Side-chain changes in a nanobody designed against a Dyadobacter heavy-metal resistance protein

The target, a heavy-metal resistance protein from Dyadobacter, has the sequence: MKKYLFAVLAITFIYGCNSADERKNEHEGHAHHESDGPVSDETKKMLAIHDSIMPHMDKLMDYKKQIRLELEKTDSLIAIKSSEVLRARKEEAEKLHTELDRADKAMMDWMHEFKFDTLKSLDKSETEAYVADQKSKIENVKVLMNKSLLDASQFIGKIKK

The binder, a nanobody (VHH), starts as: QLQLVESGGGLVQAGGSMRLSCAASGSGIVLWDGWHRQAPGKQRELVAAIYKTYGAYDDSVKGRFTISRDNTKNTVYLQMNSLKVEDTAVYYCARLTISGGGLYDYWGQGTQVTVSS

This is the structural model for those sequences.
């Protein structure tokens, strides 16, 4: 019998506060700094959306594979004897594969756009505006991801019955 | 200052495997690590990216490449399997950080990967 050691990966964020001390005001009653503080609320919201969809990327790829295999099977059956049921199944599977591809590409495109073309820094105000825009974009990616995964799951459950 | 140093590139035969490393030095809250590549005469393209433990991949490398991260060594890896001649490029690692409330992206100098048939 094989014994599998499940390594529980404790997701630990190691934050470096590399600038915190340089900008602290040591006077009592003053906030020690927005520029040295934690990640902004808008950045946290954007990352929470990203976190909600990234764990599903493996499932998305698995569904694309299963639907591709179903397309091959359906084509083989159509070659033997076509029917309206088989043609409808093929059309649905093709649509779902396209939806999954679109969600996958949208995620990769969003990650590609989330970079600077130079090494310029953004100050806090510029970062907030940029993050707000990127949050809106990742929200659209989440919609595509969730719909494609749900539709694929329902299709796969239907054909397995 | 954050520095990224790629290593592990070189010459490999098609069908072979290679592992790239990106050692980071410096500080800041890490959002993303990514690998990009630029083939001769082509635009730089995102190959893979990692956030926490979650990886995402370009279609051209899915199933062949795996991005991973070792937080104790502050190092990001790209395991490349089933290499094709089309994978020949300069590979760059990149990191997006938050420091002082601002966002900063950093790029390595690149490492050449050459896949021969």
């Amino acid at each position: 019998m094989k014994k599998y050691l499940f390594a529980v990966l404790a997701i630990t964020f190691i934050y470096g506060c590399n600038s915190a001390d340089e900008r602290k005001n040591e006077h009592e009653g003053h906030a020690h700094h927005e520029s040295d503080g934690p990640v902004s609320d808008e950045t946290k919201k954007m990352l929470a959306i990203h976190d909600s969809i990234m764990p599903h990327m493996d499932k998305l790829m698995d569904y694309k594979k299963q639907i591709r295999l179903e397309l091959e099977k359906t084509d083989s059956l159509i070659a033997i004897k076509s029917s309206e049921v088989l043609r409808a199944r093929k059309e649905e599977a093709e649509k779902l594969h396209t939806e999954l591809d679109r969600a996958d590409k949208a995620m990769m495109d969003w990650m590609h756009e989330f970079k600077f073309d130079t090494l310029k820094s953004l100050d806090k105000s510029e970062t907030e505006a940029y993050v707000a825009d990127q949050k809106s974009k990742i929200e659209n990616v989440k919609v595509l991801m969730n719909k494609s995964l749900l539709d694929a799951s329902q299709f796969i459950g239907k054909i397995k019955k | 200052q954050l520095q990224l140093v790629e290593s592990g590139g070189g010459l490999v035969q098609a069908g072979g495997s290679m592992r790239l490393s990106c050692a980071a030095s410096g500080s800041g809250i890490v959002l993303w690590d990514g690998w990009h590549r630029q083939a001769p005469g082509k635009q730089r393209e995102l190959v893979a990216a990692i956030y926490k433990t979650y990886g995402a991949y370009d279609d051209s490398v899915k199933g062949r490449f795996t991005i991973s991260r070792d937080n104790t060594k502050n190092t990001v890896y790209l395991q490349m399997n089933s290499l094709k001649v089309e994978d020949t490029a300069v590979y760059y690692c990149a990191r997006l950080t938050i420091s002082g409330g601002g966002l900063y992206d950093y790029w390595g100098q690149g490492t050449q990967v050459t896949v021969s048939s």

Numbering is sequential along each chain and follows no antibody scheme. The target site combines a stretch from H30 to V39 with a largely helical surface, where nonpolar L47, M54, M108, W110 and F116 lie among charged residues. All structures here are computed, so every effect on binding is a prediction rather than a measurement.

The first variant carries Y106->F in CDR3, and its predicted effect is neutral. Neither it nor the starting design docks reliably, leaving the hydroxyl's role unclear.

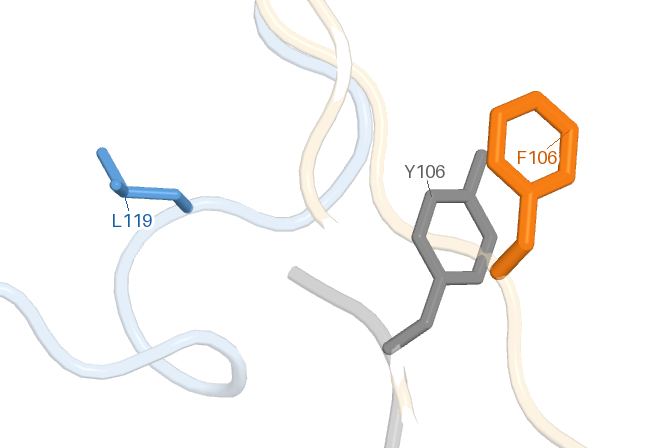
Y106->F with target L119, showing the old side chain in gray, the new in orange and the target in blue. Each close-up shows one of several predicted models, with close polar atoms joined by dashes; the discussion ignores those that don't recur across predictions.

Following Y54->L in CDR2, the target is expected to be bound less well than by the starting design. With both placements uncertain, contacts cannot explain the loss.

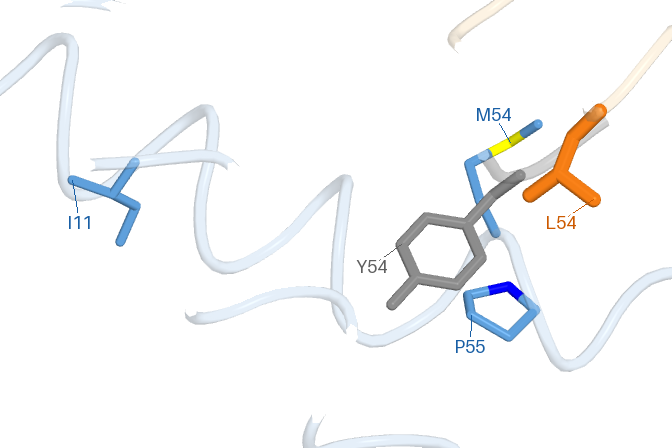
Y54->L with target I11, M54 and P55.

Against the same baseline, G101->Y in CDR3 leaves predicted affinity about level. The added aromatic ring yields no convincing binding mode.

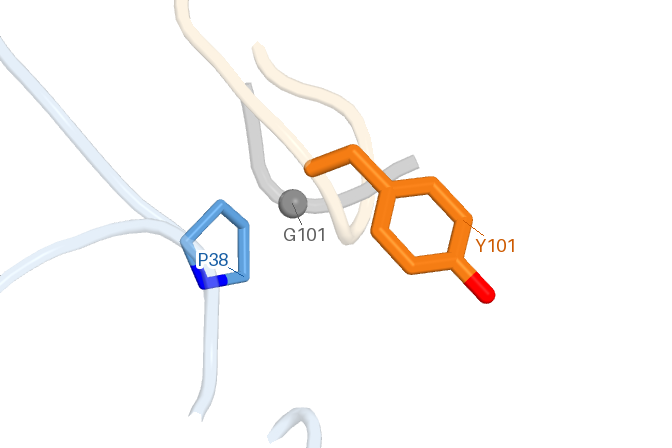
G101->Y with target P38.

The binder with W32->Y, A49->F and S99->L is predicted to underperform the starting design. All three CDRs change and docking stays uncertain, so no single mutation can be blamed.

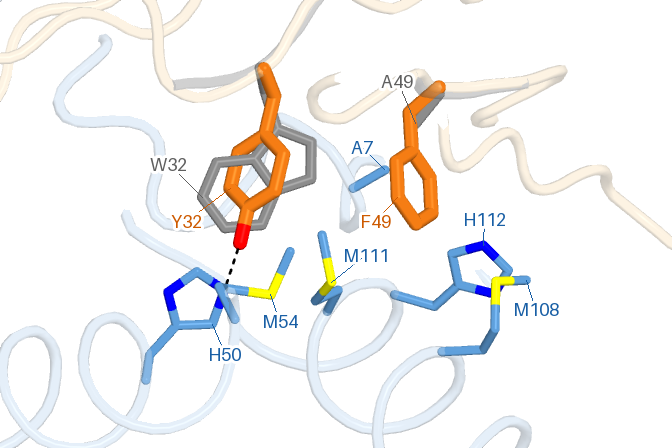
W32->Y and A49->F with target H50, M54, M108 and M111.

For G55->L in CDR2, the computed verdict is a loss. The loop may need glycine's flexibility, though no dependable complex supports that inference.

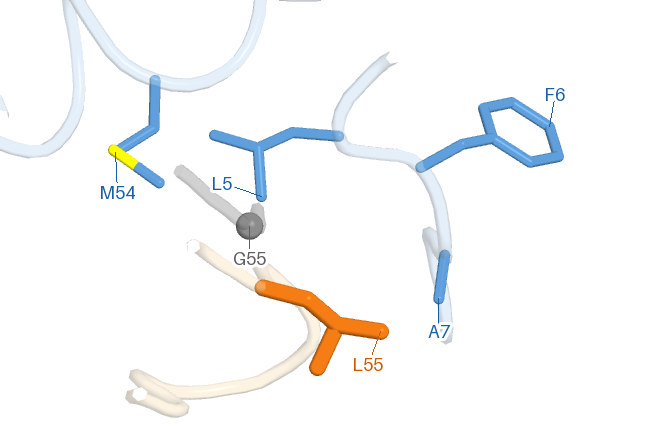
G55->L with target L5, F6, A7 and M54.

Following Y54->V, predicted binding improves on the starting design, making this the best design so far. The binder now has a credible placement, with V54 against target P55 and D58. Since leucine fared worse here, valine's short, branched shape probably matters more than hydrophobicity alone.

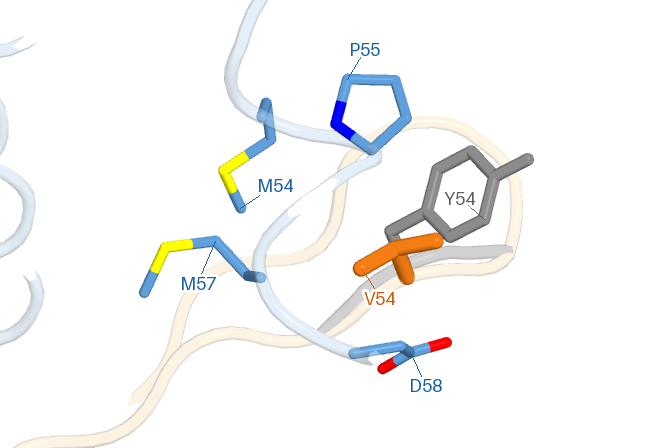
Y54->V with target M54, P55, M57 and D58.

Relative to the V54 design, W32->Y, D58->I and L96->H together lower predicted affinity. Beforehand, binder W32 rests against target L47, H50 and W110, binder D58 grazes target M108, and binder L96 meets target F116. Afterwards, the placement is unreliable. Losing the broad indole may be costly, but neither variant containing W32->Y isolates it.

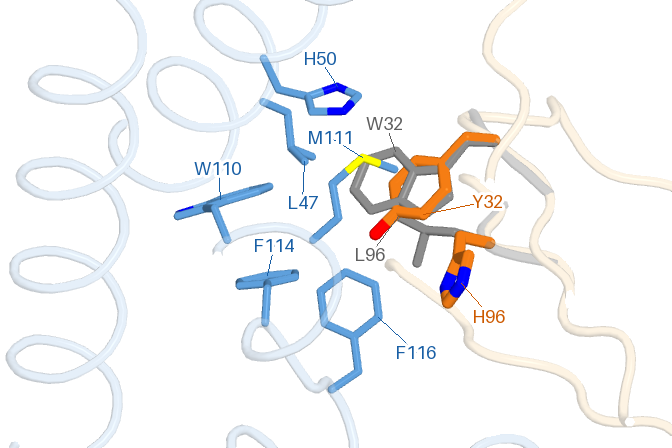
W32->Y and L96->H with target L47, H50, W110 and F116.

The binder with G102->K in CDR3 is predicted to outbind the best design so far, and the mutation is kept alongside V54. Glycine only brushes target P38 and V39, whereas lysine lies against E34 and G37 and forms a salt bridge with E34. The binder also shifts: its W32 reaches target F114 and its L103 backbone hydrogen-bonds to target S35. Meanwhile its L96 leaves target F116, and its D59 moves away from the like-charged target D101. The gain may reflect both charge pairing and this repositioning.

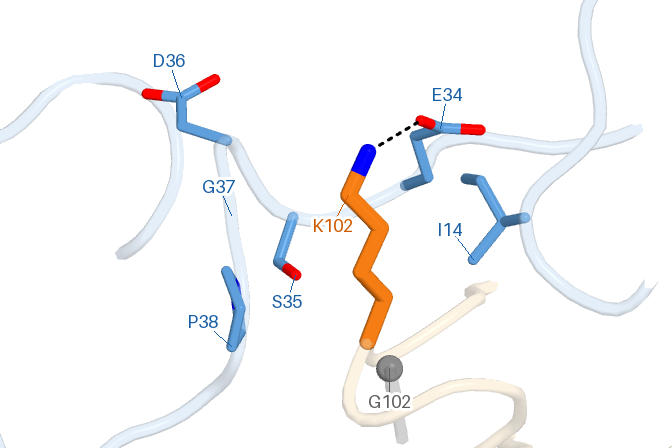
G102->K with target E34, S35, G37 and P38.

For T53->D, G101->D and L103->A together, the prediction is a loss, and the binder docks differently. Its position 53 has no stable contact in either form. Its D101 trades glycine's backbone bond with target V39 for packing against V39 and S40 and hydrogen bonds to S40 and T43. Its A103 loses leucine's contacts with target S35, V39 and F116, merely skimming F6, F114 and T118. Removal of a nonpolar anchor is a plausible, unisolated cause.

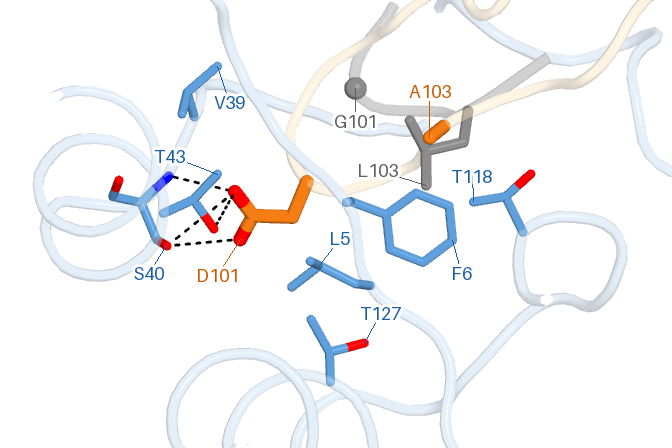
L103->A and G101->D with target F6, V39, S40, T43 and T118.

Following Y57->K in CDR2, the target is expected to be bound far worse than by the best design so far. Tyrosine makes only glancing contact with target D104 and M108, yet lysine leaves no trustworthy placement. Such light contacts do not explain so large an effect.

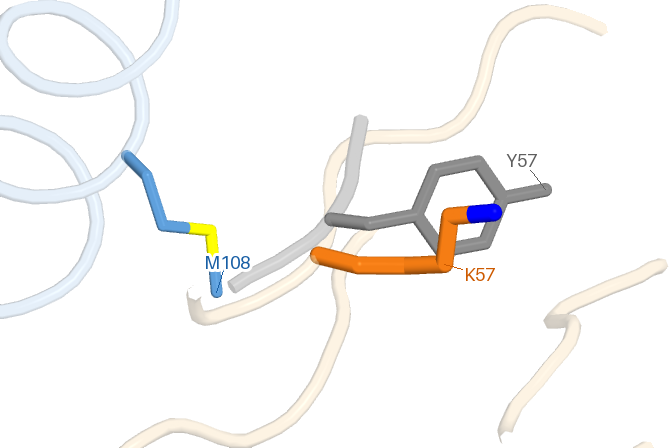
Y57->K with target M108.

Compared with the best design so far, G100->I in CDR3 lowers modelled affinity. Neither residue touches the target consistently, but the binder shifts and its W32 loses target W110. A bulky, branched residue may act indirectly by restricting the loop's shape.

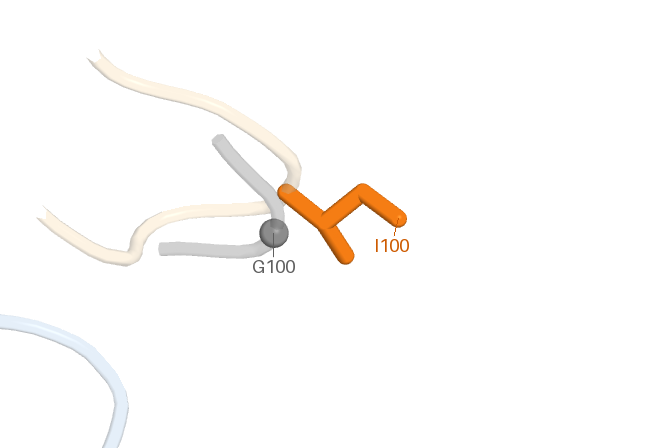
G100->I, with no target residue near enough to draw.

The binder with K102->R roughly matches the best design so far in predicted binding, so lysine stays. Arginine keeps contact with target G37 but exchanges the E34 salt bridge for hydrogen bonds to the S35 and D36 backbone, apparently an even trade.

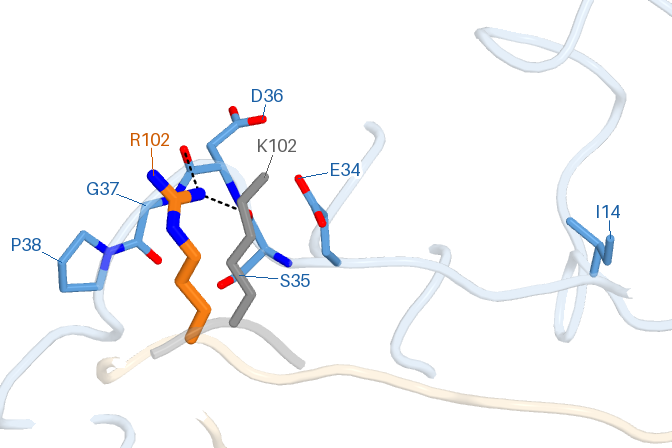
K102->R with target E34, S35, D36 and G37.

For G100->R, G101->A and Y104->N, the computed verdict is a large loss. Previously, binder G100 has no stable partner, G101 pairs with the backbone of target V39, and Y104 leans on target E34. The variant cannot be placed with confidence. Replacing adjacent glycines may distort CDR3, although the three effects cannot be separated.

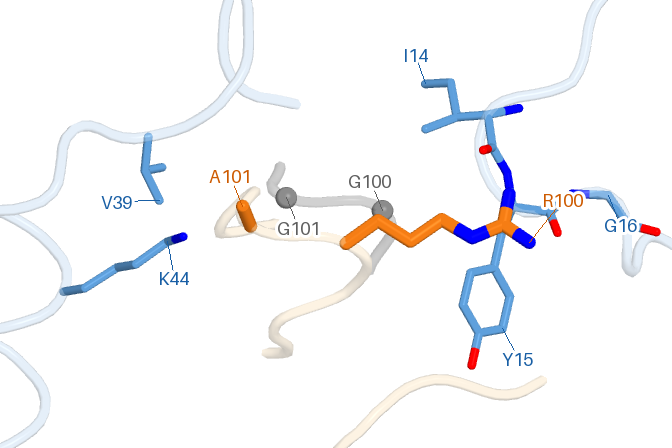
G101->A and G100->R with target I14, Y15, G16, V39 and K44.

Following G101->D, K102->Y and Y104->G, predicted binding surpasses the best design so far, and all three mutations are carried forward. Binder D101 retains the backbone bond with target V39, adds packing against P38 and K44, and forms a salt bridge with K44. Binder Y102 gives up lysine's bridge to target E34 and lies against G37 and P38, where proline offers a suitable surface for an aromatic ring. Binder G104 only grazes target H33 and E34, losing tyrosine's packing against E34. Elsewhere, binder Y106 gains a hydrogen bond to E34, while binder W107 loses its backbone bond with target A31. The credit belongs to the combination, particularly as D101 also appeared in a losing variant.

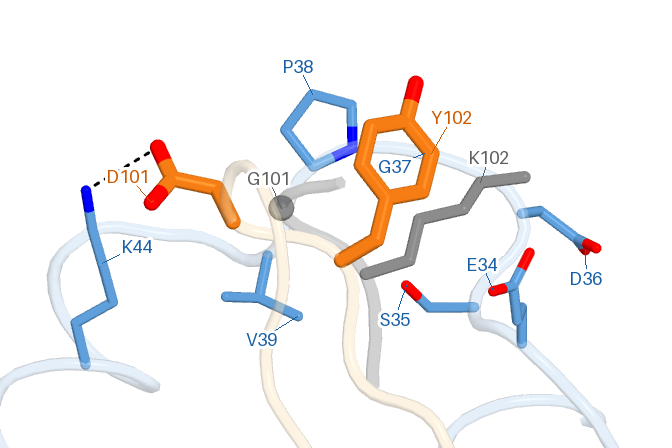
K102->Y and G101->D with target G37, P38, V39 and K44.

Against this new baseline, L103->M, G104->K and D105->H sharply lower predicted affinity. Binder M103 still meets target V39, L47 and F116 but loses the backbone bonds to S35, while binder K104 brushes target D36 instead of H33 and E34. Binder H105 keeps target F116 and removes a like-charge pairing with D117, yet loses the backbone bond to H33. The binder shifts, separating its W32 from target F114 and breaking its Y106 bond to target E34. Retained nonpolar packing seemingly cannot compensate for disrupted backbone pairing.

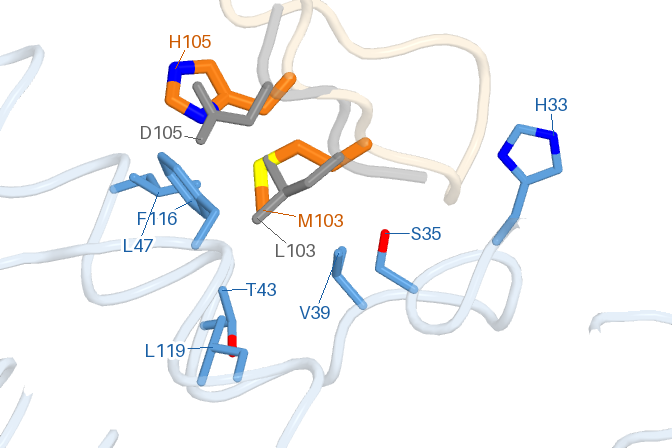
L103->M and D105->H with target H33, S35, V39, L47 and F116.

The best design overall carries Y54->V, G101->D, G102->Y and Y104->G. It is predicted to bind far better than the start, with moderate confidence in the modelled interface.

Its sequence is: QLQLVESGGGLVQAGGSMRLSCAASGSGIVLWDGWHRQAPGKQRELVAAIYKTVGAYDDSVKGRFTISRDNTKNTVYLQMNSLKVEDTAVYYCARLTISGDYLGDYWGQGTQVTVSS

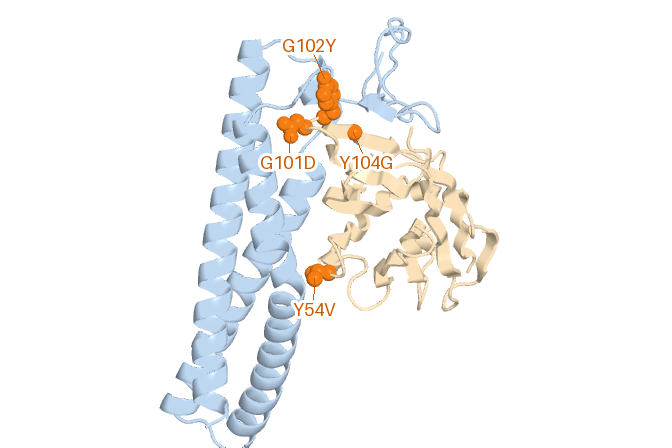
The final complex, with the target pale blue, the binder pale orange and side chains that differ from the start as orange spheres.

Overall, the predictions favor a binder that covers the target's helices with nonpolar side chains and pairs its CDR3 backbone with target H33, S35 and V39. On the helices, compact binder V54 fits against target P55, M57 and D58, and aromatic binder W32 spans target L47, H50, W110 and F114. Binder L31, L46, A49, Y51 and A56 extend this packing, largely over target methionines. In CDR3, the favored combination is an acid at 101 facing target K44, an aromatic ring at 102, leucine at 103 and glycine at 104, with D105 and Y106 supplying hydrogen bonds. The predictions disfavor leucine at binder positions 54 or 55, lysine at 57, bulk at 100, and combinations that replace W32 or L103 or disturb the backbone pairing of CDR3.